Edits to a minibinder against a Bacillota transferase

Target, a transferase from Bacillota: MLAVKKAALFIGTIKRNSGEVEMKYIRKILLSGTLFFNKWFFIFLNFRNSTRISRSVKMKNINNIELGEKSRIRDRVYLYSYRDGKIILGKNVTIEDYVILEALNKSIEIGDNSTVNQFSIFRSWGDIKIGNGVRIGPHVQIMAMNHIFTNSDKYIYQQGIEGSGIEIGNNVWIGGNVTILDGVKIGDNCVIGAGSIVVKNIEENSLAVGNPAKIIKKLNFYI

Starting binder: MTEEEYEAAAAALIELLKAGGEFVKWYTENPDEGGPMTEEEQVDMAAFMVQMVLRILPPDVTLDDAKDIVLENAPGFSPEAVAAIRARR

Structure prediction before any mutation:
Amino acid sequence: MLAVKKAALFIGTIKRNSGEVEMKYIRKILLSGTLFFNKWFFIFLNFRNSTRISRSVKMKNINNIELGEKSRIRDRVYLYSYRDGKIILGKNVTIEDYVILEALNKSIEIGDNSTVNQFSIFRSWGDIKIGNGVRIGPHVQIMAMNHIFTNSDKYIYQQGIEGSGIEIGNNVWIGGNVTILDGVKIGDNCVIGAGSIVVKNIEENSLAVGNPAKIIKKLNFYI
Amino acid sequence: MTEEEYEAAAAALIELLKAGGEFVKWYTENPDEGGPMTEEEQVDMAAFMVQMVLRILPPDVTLDDAKDIVLENAPGFSPEAVAAIRARR
């Protein structure tokens, strides 16, 4: 579905005067699957939208990956979608070297003008939703998942996985080496100090630090 | 398909091929971790473009015709890649 929508958008930038009959032939290509799911076609399609993807990027289930215009996906980034999970990046998003995005069951969405720095890993059994203008430091772990361990008669690996999701608002700065656990909501205009472990919600306009992270100061943003 | 419709489809295809040539040039001139776009990568991109031609144009277009169309309209492939593209199957 997303891949068909991406191909339709690409074709829609072609001159309209003859588009309906061209669409018959081009729709034949879209139904080809092999061309449409090719890594080169995906990189080329995004190149035309001023988005640059390193040739070293690894992708799984390309049909479930959508990138906005003017974005940058740097070296050795992994964009892996599993099951029904989708990876949706907005406009002017930068994903730095060695970042791993794994949409394991639900989706990862990153809003416009956001940056994810080197070596960060996101895993979305529940949805991960990140707003606009967000700065994610290096080595950040956003883990919207838990192993179930409530049945004392089974090993943990036998009990499955759940996730309620993680939300991060707009205009947030997440410091390096931060871990954010499942179920957390971070409001708009927050700063999370480097090395923090965020286990509870952080209300908007807050500076939070520590393990577990606690609000130590209110901020004065009006955006 | 009318002649007018075919010409419009061919014109759109040509613009896509030109964009493909610019793509190859850019990824050759702006190397990432793996260096400039290799001969094998260029051949893979060309094969993709050849399949676009074969799928869009009428079925009497041969593989060799499609290769010619790609190479004529998408400059940027190295001489070594061009030779490999022409030799491919």

All structures and binding effects described here were computed, not measured.

1. L16W, Y27L and G35Q were made together on the starting binder, the first reference. Leu16 and Tyr27, in helix 1, between them touched target Ile43, Phe47, Arg48 and Arg55. Tyr27 also hydrogen-bonded to the backbone of target Ile53, and the loop backbone at binder Gly35 to target Arg55. The variant was predicted to bind less tightly than the reference and was dropped. It could not be placed reliably, so no contact or single edit could be blamed.

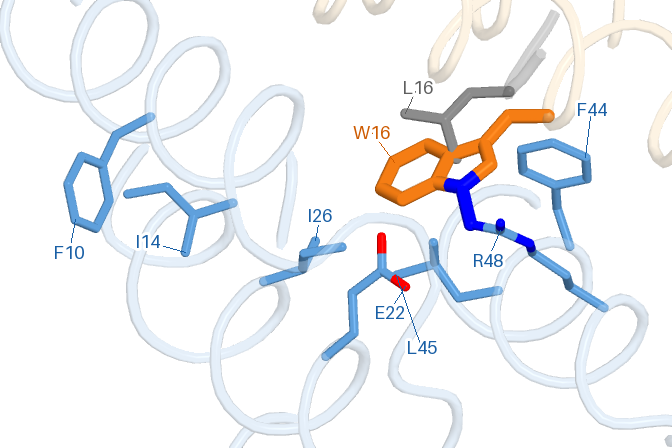
L16W, with the old side chain gray, the new one orange, and target residues including Ile26, Phe44 and Arg48 blue. Dashes in these pictures mark polar contacts in a single prediction; the text follows the consensus of the predictions, so the two can differ.

2. F23M replaced a helix 1 ring that lay against target Trp40, Ile43, Phe44 and Phe47. The modelled complex seemed more tightly bound and became the reference. Met23 kept all these partners but Trp40, which binder Met45 and Phe48 picked up. A flexible hydrophobic chain may have fitted this aromatic patch more easily than a rigid ring.

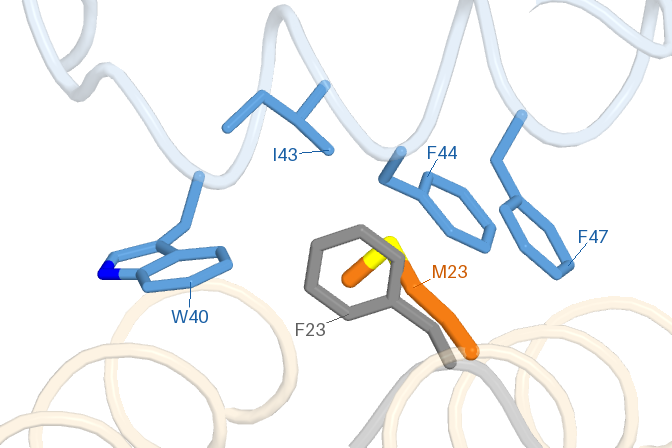
F23M among target Trp40, Ile43, Phe44 and Phe47.

3. D44K reversed the charge of a helix 2 residue that grazed target Trp40. Predicted affinity was reduced, and Asp44 stayed. Lys44 found no lasting partner, and the binder shifted, gaining helix 1 contacts while its Phe48 left target Trp40. Why the lysine moved it was unclear.

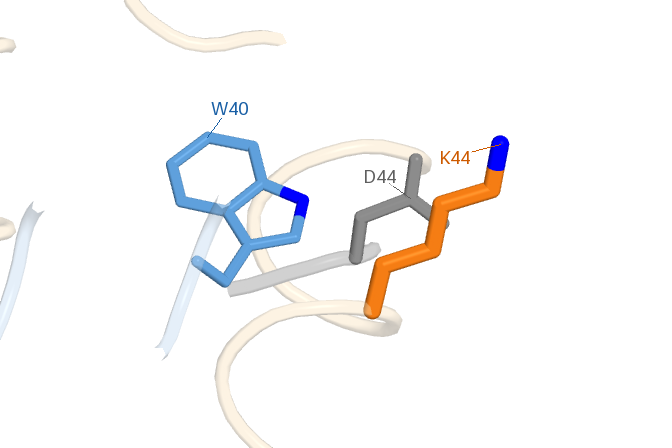
D44K beside target Trp40.

4. M23R put a charge in helix 1 where Met23 rested on target Ile43, Phe44 and Phe47. This variant was predicted to bind far less tightly than the reference and was discarded. No dependable pose emerged. Burying arginine among nonpolar side chains probably cost its hydration without supplying a compensating partner.

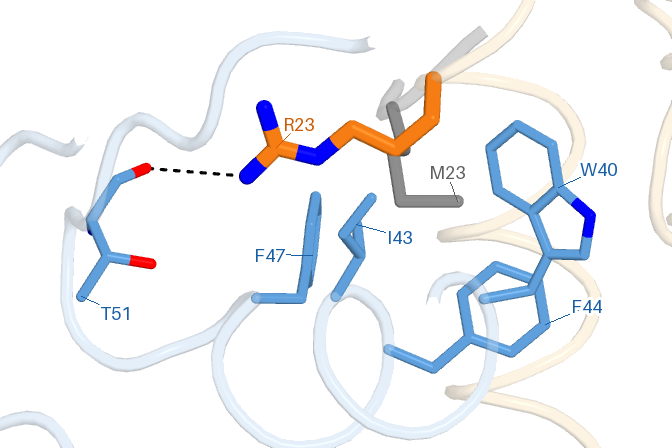
M23R with target Trp40, Ile43, Phe44 and Phe47.

5. Y6R, W26Y and F48N came together. In helix 1, Tyr6 had no regular partner and Trp26 touched target Phe47 and Arg52; in helix 2, Phe48 met target Trp40, Phe41 and Phe44. The modelled complex seemed more loosely bound, so the reference stood. In a shifted pose, Tyr26 kept both partners, while Asn48 traded the aromatic cluster for a hydrogen bond to target Asn38. That trade was a plausible cause, though this trial did not isolate it.

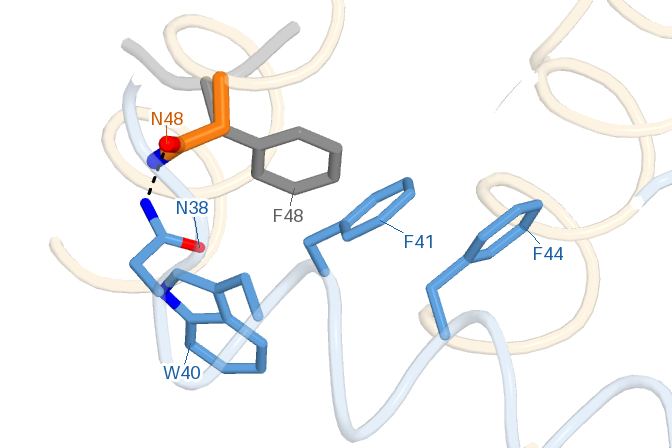
F48N with target Asn38, Trp40, Phe41 and Phe44.

6. L57I altered a loop residue just past helix 2 that brushed target Ala3 and Val4. Computed affinity fell, and Leu57 was retained. Ile57 made similarly faint contact with target Ala3, Ala7 and Phe10, which did not explain the loss.

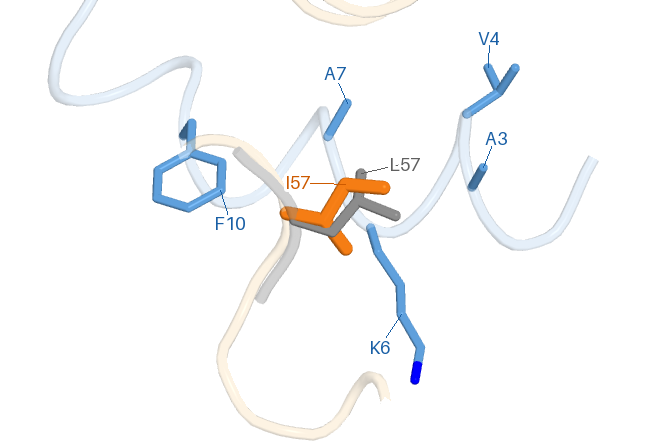
L57I near target Ala3, Val4, Ala7 and Phe10.

7. F48N alone removed the helix 2 ring seated against target Trp40, Phe41 and Phe44. The variant was predicted to bind less tightly than the reference and was set aside. The binder moved, and Asn48 only skimmed target Asn38 and Trp40. This edit was thus unfavorable by itself, probably because a short polar amide could not cover the aromatic surface.

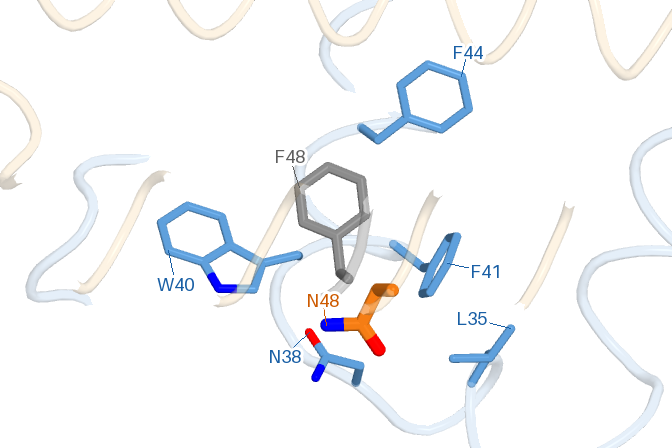
F48N with target Leu35, Asn38, Trp40, Phe41 and Phe44.

8. Y6R and F48N were combined with R55D. Binder Tyr6 lacked a stable contact, Phe48 sat in the target's aromatic cluster, and binder Arg55, in helix 2, leaned on target Leu35. The computed complex seemed more loosely bound, and none of the edits was kept. The pose changed, with Asn48 hydrogen-bonding to target Asn38 and Asp55 to target Thr34. These bonds apparently did not repay the lost packing.

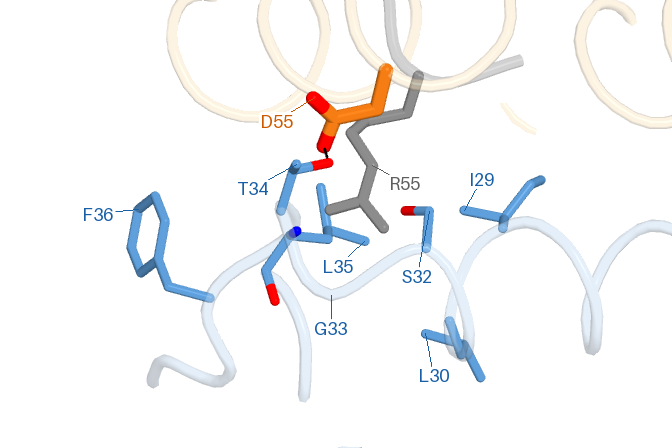
Binder R55D near target Ser32, Thr34, Leu35 and Phe36.

9. E41W replaced a helix 2 glutamate that touched target Trp40 and formed a salt bridge with target Arg55. Predicted affinity was reduced, so Glu41 remained. Trp41 touched both residues but could not pair with the charge. Binder Asp32 also lost its bridge to target Arg55, although binder Glu33 gained bridges to target Arg72 and Arg74. The charge pairing around target Arg55 likely mattered more.

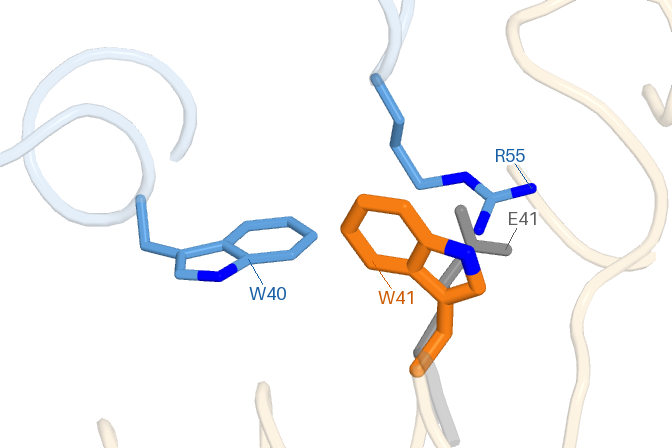
E41W with target Trp40 and Arg55.

10. A9G removed a helix 1 methyl group that contacted target Ala7. The variant was computed to bind less tightly than the reference and was not kept. Gly9 held no persistent contact, and binder Ile56 parted from target Leu30. Lost packing and glycine's tendency to destabilize helices may both have contributed.

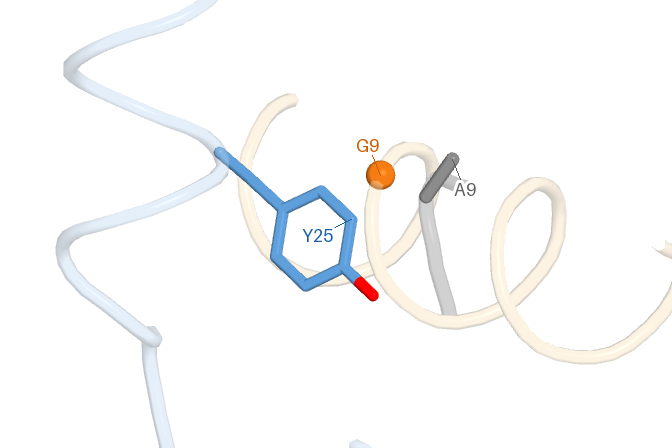
A9G near target Tyr25, with the old binder laid onto the new pose.

11. G20V added a branched side chain where helix 1 only just reached target Phe44. The modelled complex seemed more loosely bound, and Gly20 stayed. Val20 pressed against Phe44, but the binder shifted and its Asp32 lost bonds to target Ser54 and Arg55. The added bulk may have pushed the binder off its seat.

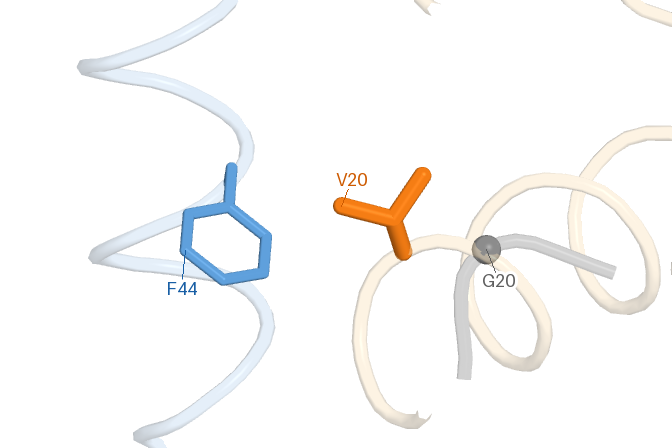
G20V beside target Phe44.

12. I56D placed an acid in helix 2 where Ile56 touched target Ala7 and Leu30. Expected affinity dropped, and the edit was rejected. In the altered pose, Asp56 made only glancing contact with target Lys28. It probably gave up nonpolar packing without securing a salt bridge.

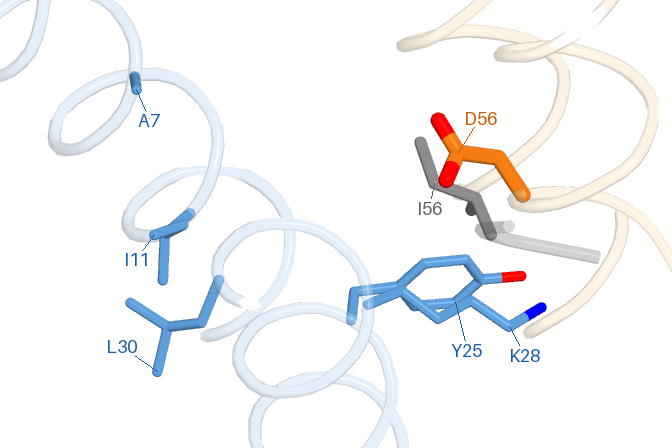
I56D with target Ala7, Lys28 and Leu30.

13. A19E lengthened a helix 1 residue that rested on target Phe44. The variant was predicted to bind more tightly than the reference and replaced it, carrying F23M along. Glu19 still touched Phe44 and added a salt bridge to target Arg48. It seemed to suit the edge of the hydrophobic patch, where its carbon atoms could pack while its carboxylate met a positive charge.

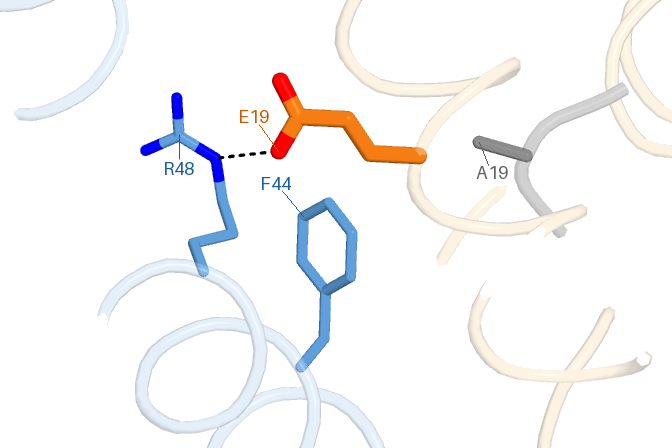
A19E with target Phe44 and Arg48.

14. E5Q and E7R changed helix 1 residues with no settled target contact, while D44M changed a helix 2 residue that grazed target Asn38 and Trp40. The modelled complex seemed more loosely bound, leaving the reference in place. None of the new residues gained a partner, and as the binder shifted, its Tyr27 left target Ile43 and its Asp32 lost the bridge to target Arg55. Removing acids may have weakened attraction to a basic target surface, but the edits were not separated.

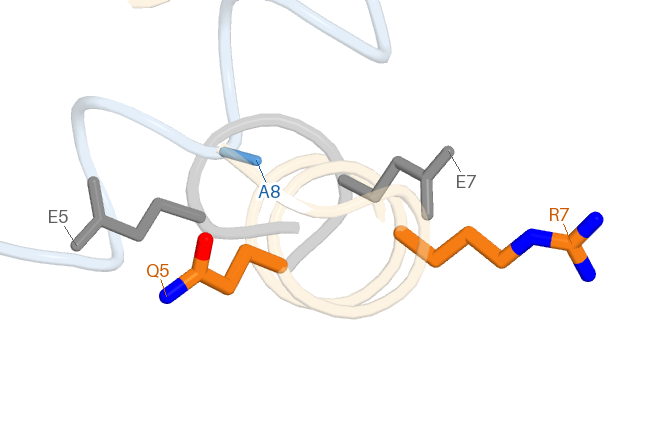
E5Q and E7R with target Ala8, the old binder laid onto the new pose.

15. F48M and I56N in helix 2 were combined with D65E in helix 3. Phe48 lay against target Trp40, Phe41 and Phe44, while binder Ile56 and Asp65 had no consistent contact in this reference. Predicted affinity improved, and all three edits were carried forward. Met48 kept the aromatic partners, Asn56 touched target Ile29 and hydrogen-bonded to target Ser32, and Glu65 stayed unengaged. The pose shifted, bringing binder Ala8 and Ala12 onto target Tyr25. Flexible packing and the new hydrogen bond may both have helped, but no edit could be credited alone.

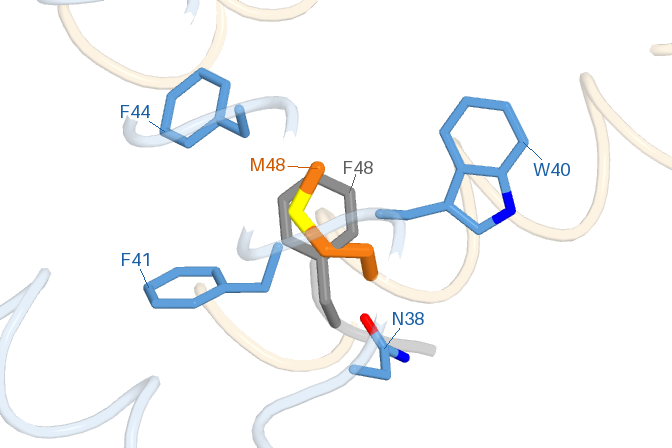
F48M with target Asn38, Trp40, Phe41 and Phe44.

16. R55L removed the charge of binder Arg55, which lay in helix 2 against target Leu35 and Phe36. The variant was predicted to bind about as tightly as the reference, which was kept. Despite a change in pose, Leu55 retained both partners and also reached target Ser32, suggesting that this position contributed packing more than charge.

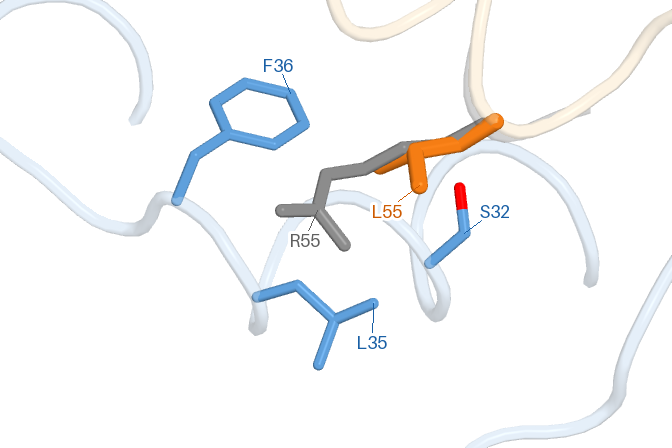
Binder R55L with target Ser32, Leu35 and Phe36.

The best design came from trial 15 and carried A19E, F23M, F48M, I56N and D65E. It was predicted to bind far more tightly than the starting binder, with a confidently modelled interface.

Final binder: MTEEEYEAAAAALIELLKEGGEMVKWYTENPDEGGPMTEEEQVDMAAMMVQMVLRNLPPDVTLDEAKDIVLENAPGFSPEAVAAIRARR

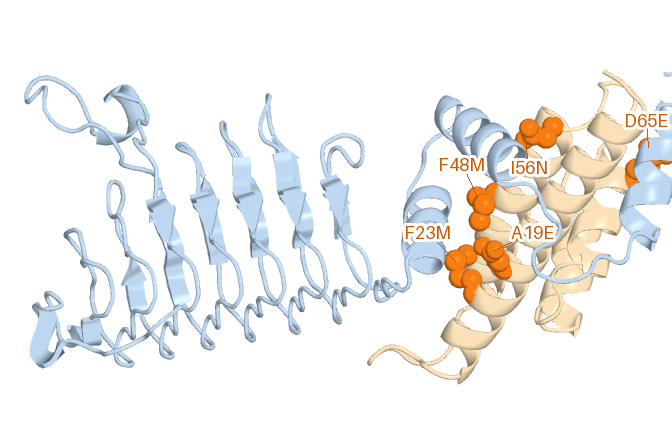
The final complex, with the target pale blue, the binder pale orange, and side chains that differ from the start as orange spheres.

The predictions favored a hydrophobic center with polar partners around it. Binder positions 23 and 48 covered target Trp40, Phe41, Ile43, Phe44 and Phe47 and called for nonpolar side chains: methionine outdid phenylalanine at 23 and was part of a favorable combination at 48. Binder Leu16, Met52 and the alanines at 8, 9 and 12 extended the packing across target Tyr25, Ile26 and Ile29. At the rim, the models favored glutamates at binder positions 19 and 41, paired with target Arg48 and Arg55 respectively, while binder Tyr27 and the following loop supplied hydrogen bonds. Binder position 55 accepted arginine or leucine, and 56 accommodated a neutral amide beside target Ser32.

On the binder, the predictions argued most strongly against arginine at 23. They also disfavored asparagine at 48, aspartate at 56, lysine at 44, tryptophan in place of the acid at 41, valine's bulk at 20, glycine at 9 and isoleucine at 57.